Interviewer: What is the target, and where does the binder sit?

Designer: It is an IrrE N-terminal-like domain-containing protein from Enterococcus, possibly a single domain of it. A 66-residue minibinder lies against strands near its C-terminus and the neighbouring loops and helices. Every structure and binding effect we discuss is a computational prediction, not a measurement.

Interviewer: The target sequence is: MNDYELLVDKFNKELPIKEVSLIENTKDTGYFYRGTIFIEKSLNTIDKKERLYEEYAHYKTSAGIILSQNIIENRKQETLARNYGTELAISFDDLIDSWKLGHTYYWECAEFLGFTPEYVYKAIKHIRERYGTTFIYKNFSFTFITDSCINIQEF

The starting binder is: SNMSEEELREYAKRVFEKVKNDPIFKSFKTEEDLNPFKFPDLSEEDSEFVLEVMKELFKEYKKENQ

In silico complex, binder last:
């Protein structure tokens, strides 16, 4: 089984996940509605995995109310779910493992971790926004070098 | 994540030594400049304790180096 299929097996213990054709009738590639996650059938495996984390994040945050009368409220909820989804998908331990193998740029980390470069960039940006330019995780110091790179030092 | 008070104090000392040797430390004027530090692997209670110990260490360091 590929990484996406393993993830589906894990999350299916909590809620149904269905692969359907969404693009013809919507602009979305995933949707959480009334306790079910829907993923666009035509996505490649990596894109499905990334979208599944996002829709699962909607489930976990109880942000199932999608019919907000305020577009700003909908975008805020979408951003929160994406950010939480990246935290579920990519741990600090994953970033440390990648760094130990010599991967310092987000696209190198993406290849190692099995995500798109854009997804890892969003995860790193979220970490910077949440924890600042320097923070301490266990015996590791994380420092933002640029928007694209976190330097890690073991101490 | 269930560190004892003594383990948290030792951790705070290790973190403070790391922070003290970081070039950005020269820009710190008061212990309140430590407030932005986060510890994602610690509970909120433990993070607050570590930060308070670091602030105590900062005050001692500044006294000794004035």
């Amino acid at each position: 089984m590929n990484d996406y299929e393993l993830l589906v097996d894990k999350f299916n213990k909590e809620l149904p996940i269905k692969e359907v054709s969404l693009i013809e009738n919507t602009k979305d590639t995933g949707y959480f509605y009334r306790g079910t996650i829907f993923i666009e059938k035509s996505l490649n495996t990596i894109d499905k995995k990334e979208r599944l984390y996002e829709e699962y994040a909607h489930y976990k945050t109880s942000a199932g109310i999608i019919l907000s009368q305020n577009i700003i409220e909908n975008r805020k909820q979408e951003t929160l779910a994406r950010n939480y989804g990246t935290e579920l998908a990519i741990s600090f331990d994953d970033l440390i493992d990648s760094w130990k193998l010599g991967h310092t740029y987000y696209w190198e980390c993406a290849e190692f971790l099995g995500f798109t470069p854009e997804y890892v960039y969003k995860a790193i940006k979220h970490i910077r926004e949440r924890y600042g330019t320097t923070f301490i995780y266990k015996n590791f110091s994380f420092t933002f070098i640029t928007d694209s790179c976190i330097n890690i030092q073991e101490f | 994540s269930n560190m004892s008070e003594e383990e948290l104090r030792e951790y705070a000392k290790r973190v403070f030594e790391k922070v003290k040797n970081d070039p950005i430390f020269k820009s710190f004027k008061t212990e309140e400049d430590l407030n932005p530090f986060k510890f994602p692997d610690l509970s909120e209670e433990d993070s607050e304790f570590v930060l308070e110990v670091m602030k105590e260490l900062f005050k001692e360091y500044k006294k000794e180096n004035q």

Which parts meet?

Designer: The binder's first helix presents Tyr11, Arg14, Val15 and Lys18 to a surface formed by target Ile136, Lys138, Gln153 and Phe155. A binder loop, Lys38 through Asp41, runs along target residues Phe135 to Lys138 and reaches Phe92 and Tyr131. Each variant is compared with the parent sequence, meaning the best design so far.

Interviewer: Is histidine in place of Lys18 bad news for predicted binding?

Designer: No, it's very good news. The lysine hydrogen-bonds to target Gln153 and rests against it and Phe155. Histidine keeps both neighbours, but also touches target Ser141 and makes its hydrogen bond there. A compact polar ring may suit this spot better than a flexible chain. His18 is carried forward.

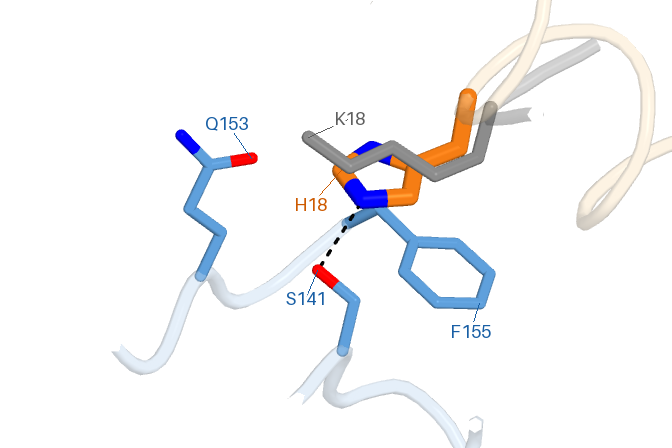
Histidine (orange) in place of binder Lys18 (gray), with target Ser141, Gln153 and Phe155 (blue). Dashes in these pictures mark polar contacts in a single prediction; the description keeps to bonds found in a majority of the models.

Interviewer: In the model, does asparagine in place of Phe39 tighten or loosen the complex?

Designer: It greatly loosens the modelled complex. This loop phenylalanine lies against target Ile136, and a small polar amide is probably a poor partner for that hydrophobic side chain. The variant has no reliable placement on the target, so its contacts can't be described. Phe39 stays.

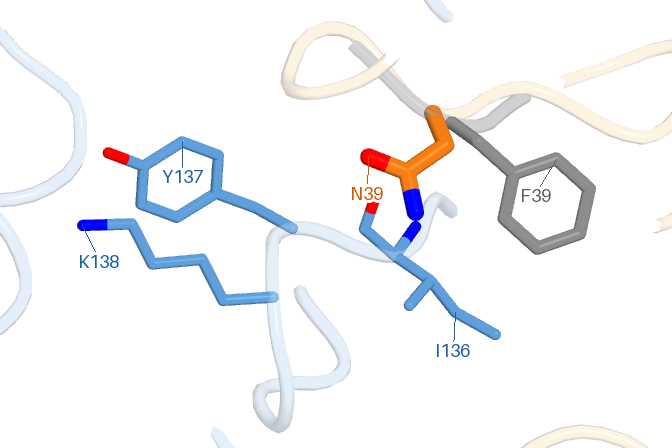
Asparagine in place of binder Phe39, with target Ile136, Tyr137 and Lys138.

Interviewer: Is weaker binding predicted with tryptophan in place of Arg14 and isoleucine in place of Phe39?

Designer: Yes, much weaker binding is predicted, and neither swap is kept. In the parent sequence, Arg14 hydrogen-bonds to the backbone of target Phe155, while Phe39 covers target Ile136. With both changed, no convincing complex emerges, and either swap could be responsible.

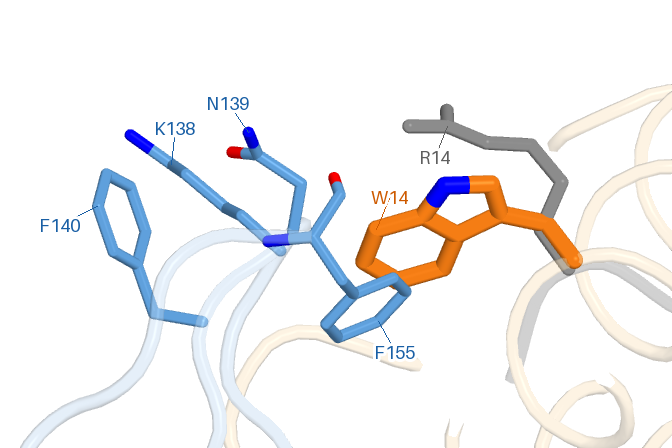
Tryptophan in place of binder Arg14, overlaid on the parent's bound position, with target Lys138, Asn139, Phe140 and Phe155.

Interviewer: Good or bad for predicted binding: phenylalanine in place of Tyr11?

Designer: Neither. Removing the hydroxyl costs this helix residue its hydrogen bond to the backbone of target Lys138, but the ring still leans on that lysine. The bond therefore seems to contribute little. The parent sequence keeps tyrosine.

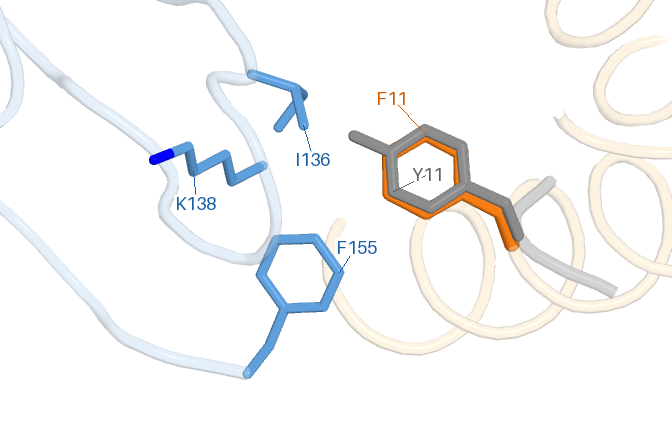
Phenylalanine in place of binder Tyr11, with target Ile136, Lys138 and Phe155.

Interviewer: I only have budget for variants predicted to improve binding. Does alanine in place of Phe39 qualify?

Designer: It doesn't; predicted binding falls sharply. The binder can no longer be placed with confidence. Alanine is nonpolar, but its methyl group presumably cannot cover target Ile136 as the ring does, suggesting that size matters here too.

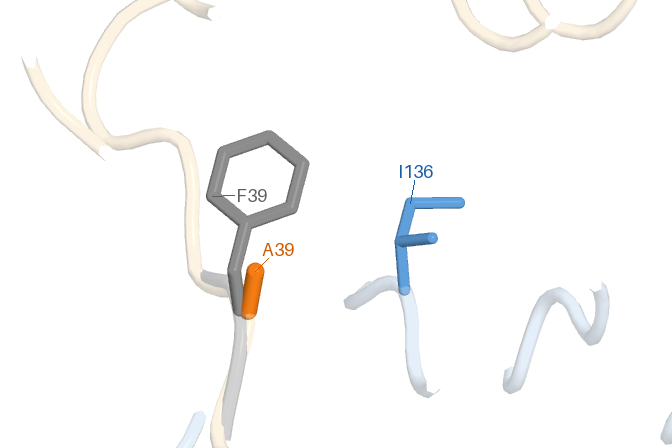
Alanine in place of binder Phe39, with target Ile136.

Interviewer: Characterise the effect of tryptophan in place of both Tyr11 and Pro40.

Designer: Strongly unfavourable: computed binding suffers badly. Binder Tyr11 normally meets target Lys138, and Pro40 nestles among target Phe92, Tyr131 and Phe135. The variant yields no trustworthy arrangement. Tryptophan might overcrowd that aromatic cluster or disturb the loop, but the two swaps can't be judged separately. Both are dropped.

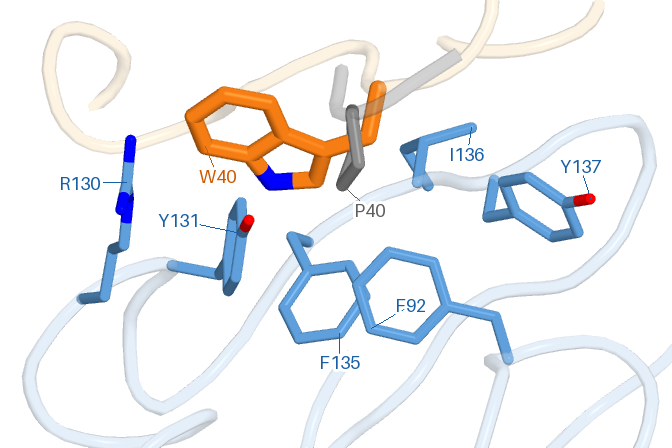
Tryptophan in place of binder Pro40, with target residues including Phe92, Tyr131 and Phe135.

Interviewer: May I ask whether methionine in place of Asp22 is bad news?

Designer: No, it's good news for predicted binding. The aspartate, in a binder loop, has no lasting contact with the target. Methionine reaches target Thr134, although binder His18 stops packing against target Ser141. The longer, nonpolar side chain plausibly extends the interface enough to outweigh that loss. Met22 joins the parent sequence.

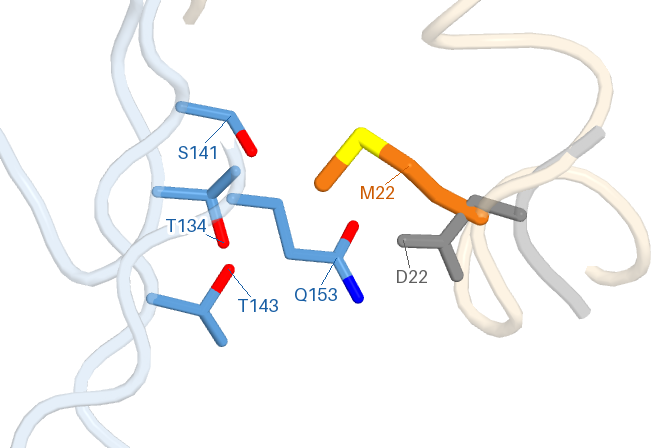
Methionine in place of binder Asp22, with target Thr134, Ser141, Thr143 and Gln153.

Interviewer: Does glutamate in place of Phe39 tighten or loosen the modelled complex?

Designer: It is predicted to loosen it severely, leaving no dependable binding geometry. The swap puts a charge where a ring meets target Ile136, and shielding a carboxylate from water there would probably be costly. The parent sequence stands.

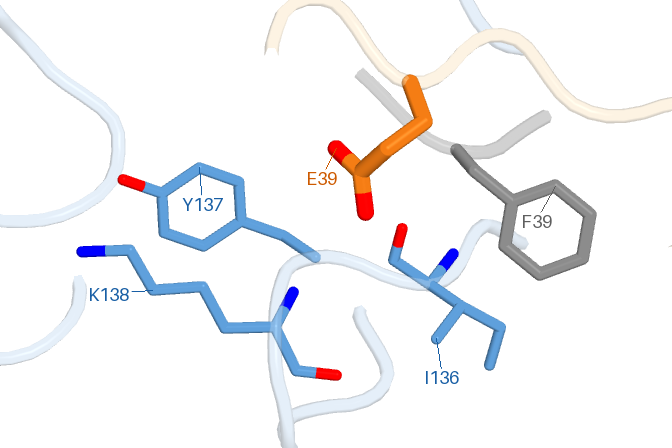
Glutamate in place of binder Phe39, overlaid on the parent's bound position, with target Ile136, Tyr137 and Lys138.

Interviewer: Is glutamate in place of Asp46 expected to weaken binding?

Designer: No, comparable binding is expected. This position is in the binder's fourth helix, and neither residue steadily touches the target. The swap lengthens the side chain while preserving its charge, and it isn't retained.

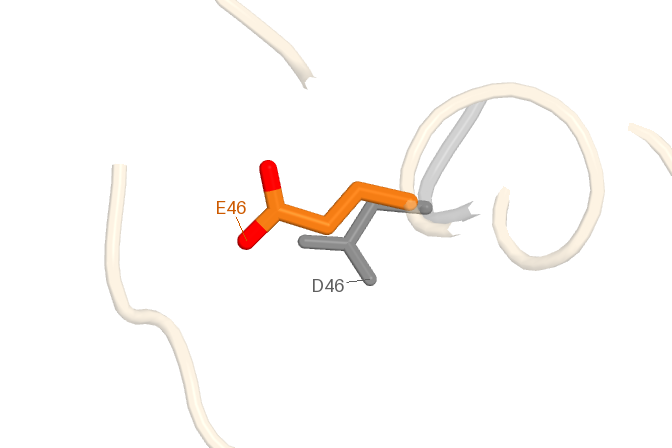
Glutamate in place of binder Asp46, with no target residue near enough to draw.

Interviewer: Good or bad: glutamine in place of Pro36, together with arginine in place of Leu51?

Designer: Good for predicted binding, and both are carried forward. Neither original residue has a steady target contact. Gln36, in the third helix, only grazes target Thr134, and Arg51, in the fourth, still has no partner on the target. Elsewhere, binder Met22 gains contact with target Ser141, and binder Lys38 gains a hydrogen bond to the backbone of target Arg130. The benefit may be indirect, perhaps a small settling of the binder, and neither swap can take the credit alone.

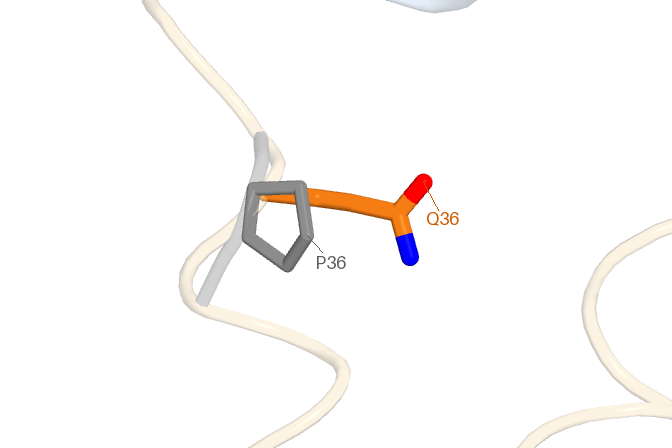
Glutamine in place of binder Pro36, with no target residue near enough to draw.

Interviewer: Does tyrosine in place of both Lys38 and Pro40 earn a share of my budget?

Designer: It doesn't; predicted binding drops steeply. Besides bonding to target Arg130, Lys38 lies against target Tyr131 and pairs backbone to backbone with target Ile136, while Pro40 occupies the aromatic cluster. Two bulky rings may not fit this stretch, but without a credible complex the cause stays uncertain.

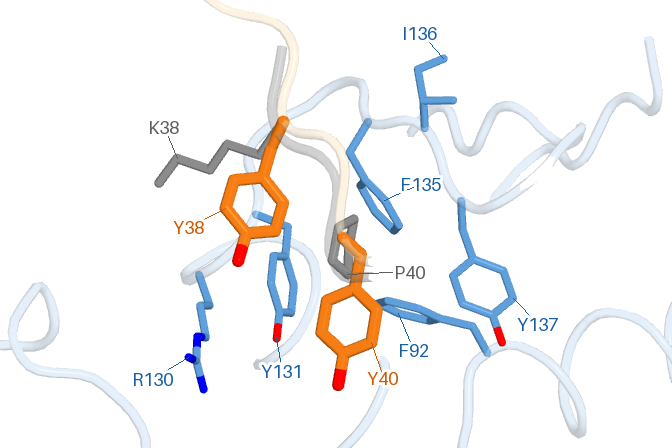
Tyrosine in place of binder Lys38 and Pro40, with target residues including Phe92, Arg130, Tyr131 and Phe135.

Interviewer: How would you characterise tyrosine in place of both Val15 and Pro40?

Designer: Very unfavourable for modelled binding, so neither is kept. In the parent sequence, Val15 tucks against target Ile136 and Phe155. The variant finds no well-defined seat. Each variant with an aromatic residue replacing Pro40 fares badly, which casts suspicion on that swap, though it always comes with another.

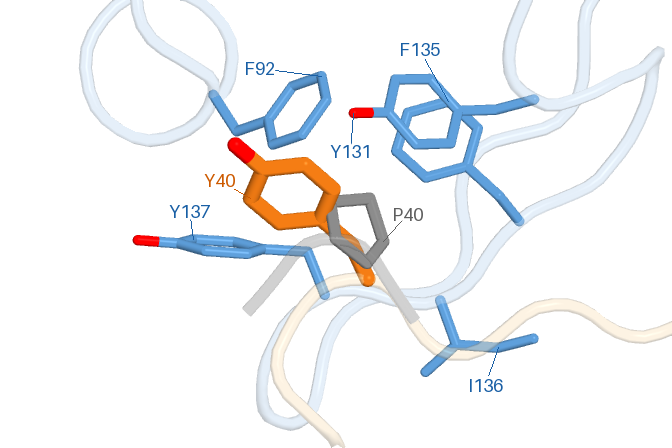
Tyrosine in place of binder Pro40, with target residues including Phe92, Tyr131 and Phe135.

Interviewer: Is tyrosine in place of Phe39 bad news?

Designer: No, it's neither good nor bad for predicted binding. Tyrosine rests on target Ile136 as phenylalanine does. Set beside asparagine, alanine and glutamate, this suggests that the broad ring matters and an added hydroxyl is tolerated. Phe39 remains.

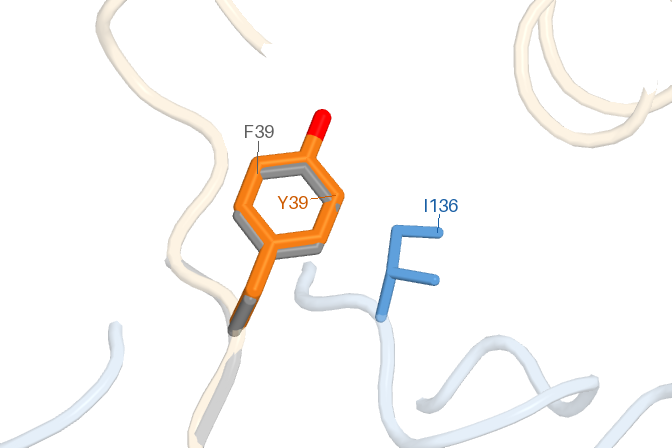
Tyrosine in place of binder Phe39, with target Ile136.

Interviewer: Is the modelled complex tighter or looser with isoleucine in place of Asp41?

Designer: It is predicted to be looser. This loop aspartate touches target Tyr137 and Lys138 and hydrogen-bonds to the latter's backbone. Isoleucine preserves the packing, but its side chain cannot make the bond, which may explain the decline. Asp41 stays.

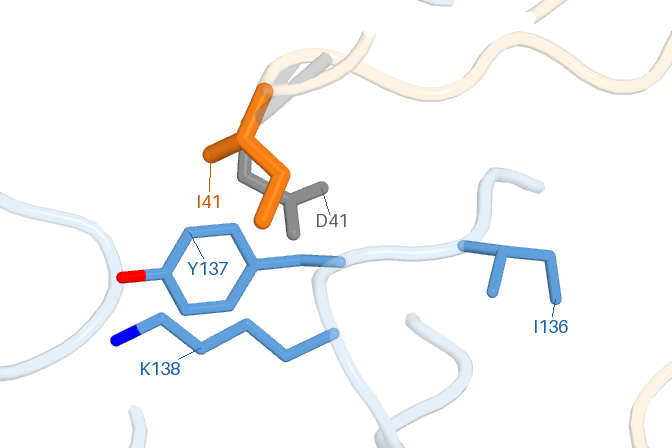
Isoleucine in place of binder Asp41, with target Ile136, Tyr137 and Lys138.

Interviewer: Is poorer binding expected with tyrosine in place of Phe39 and histidine in place of Asp41?

Designer: No, similar binding is expected. Tyr39 still covers target Ile136, and His41 retains both the packing against target Tyr137 and Lys138 and the bond to the latter's backbone. Since the tyrosine is neutral alone, position 41 seems to need hydrogen bonding more than negative charge. The parent sequence is unchanged.

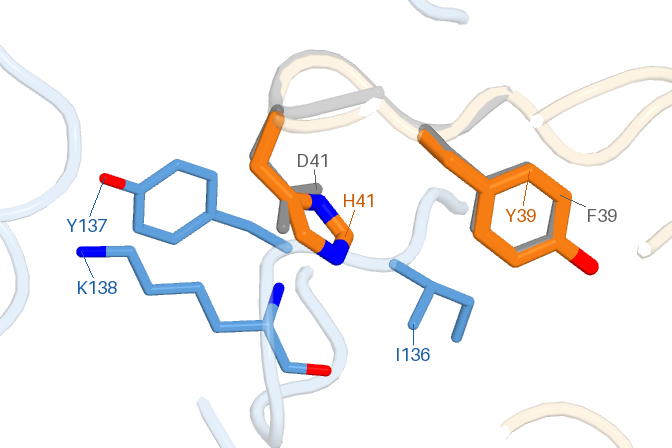
Histidine in place of binder Asp41 and tyrosine in place of Phe39, with target Ile136, Tyr137 and Lys138.

Interviewer: Good or bad for computed binding: lysine in place of Arg14, plus alanine in place of Lys38?

Designer: Neither, and they aren't adopted. Lys14 rests against target Phe155 without arginine's bond to its backbone. Ala38 loses the bond to target Arg130, but keeps the contact with target Tyr131 and the backbone pairing with target Ile136. Both side-chain bonds look dispensable, unless the swaps offset each other.

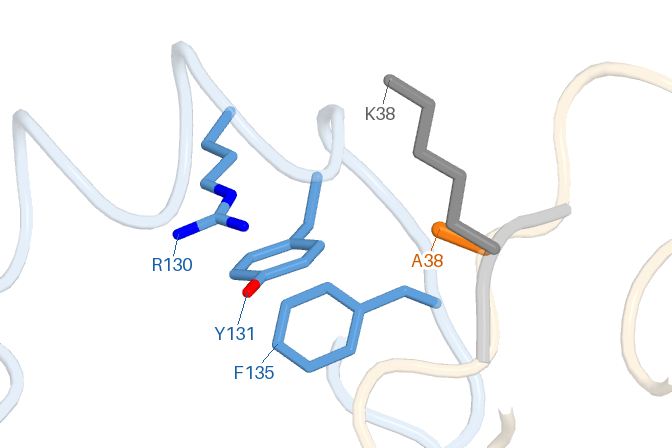
Alanine in place of binder Lys38, with target Arg130, Tyr131 and Phe135.

Interviewer: Does lysine in place of Asp41 qualify for my budget?

Designer: It doesn't; predicted binding goes down. The new lysine touches target Tyr137 but loses both the packing and the hydrogen bond with target Lys138. As with isoleucine, the missing bond is a likely cause, and repulsion between the two lysines may contribute.

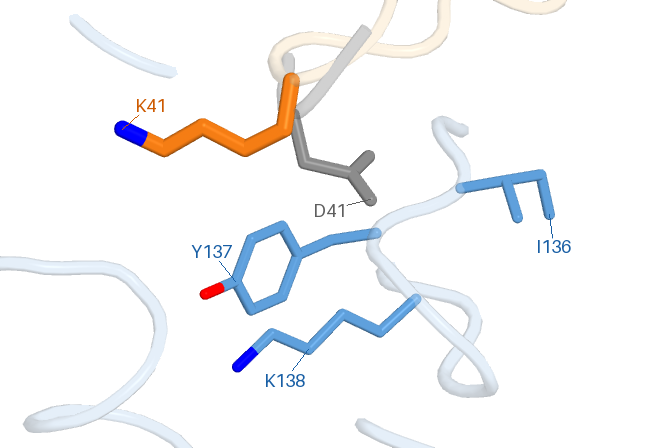
Lysine in place of binder Asp41, with target Ile136, Tyr137 and Lys138.

Interviewer: Characterise methionine in place of Lys38 combined with valine in place of Phe39.

Designer: Unfavourable: predicted binding suffers. Met38 keeps the contact with target Tyr131 and the backbone pairing, but loses the bond to target Arg130. Val39 still touches target Ile136, now joined by binder Phe37, while binder Met22 leaves target Ser141. Valine may be too small to replace the ring fully, although this pair doesn't isolate it. Neither is kept.

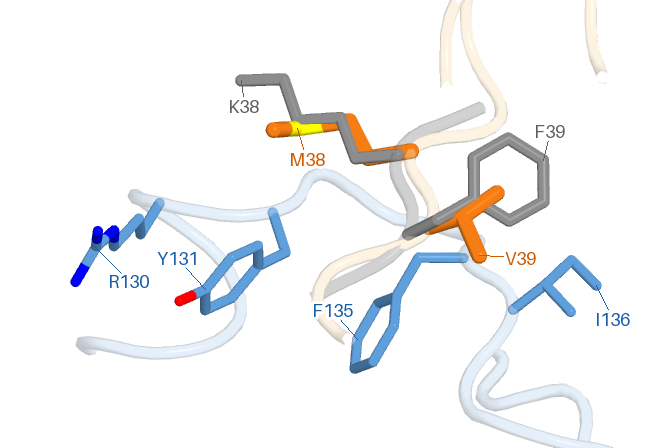
Methionine in place of binder Lys38 and valine in place of Phe39, with target Arg130, Tyr131, Phe135 and Ile136.

Interviewer: Which design is best overall?

Designer: The one carrying His18, Met22, Gln36 and Arg51. It is predicted to bind far better than the start, with a confidently modelled interface. Its sequence is: SNMSEEELREYAKRVFEHVKNMPIFKSFKTEEDLNQFKFPDLSEEDSEFVREVMKELFKEYKKENQ

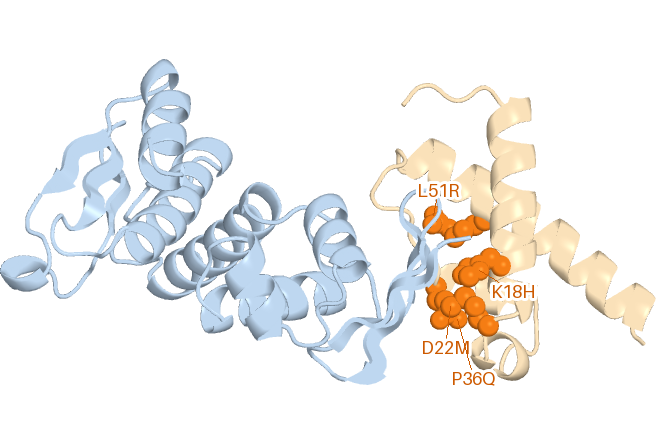
The whole final complex, with the target pale blue, the binder pale orange and side chains that differ from the start as orange spheres.

Interviewer: What does this target want from a binder?

Designer: The predictions favour a loop fitted closely to the target's strand. Binder position 38 pairs through its backbone with target Ile136, and its side chain seems adaptable. Position 39 does best with phenylalanine or tyrosine over that isoleucine. Proline at 40 suits the target's aromatic cluster, and position 41 prefers a side chain that bonds to the backbone of target Lys138, such as aspartate or histidine.

On the first helix, they favour an aromatic ring at 11 and histidine at 18 bonding to target Ser141, with Arg14 and Val15 beside target Phe155. Methionine at 22 adds contact, and Gln36 and Arg51 help when introduced together. They argue against alanine, asparagine or glutamate at 39, against losing the hydrogen bond at 41 and, less certainly, against bulky rings at 40.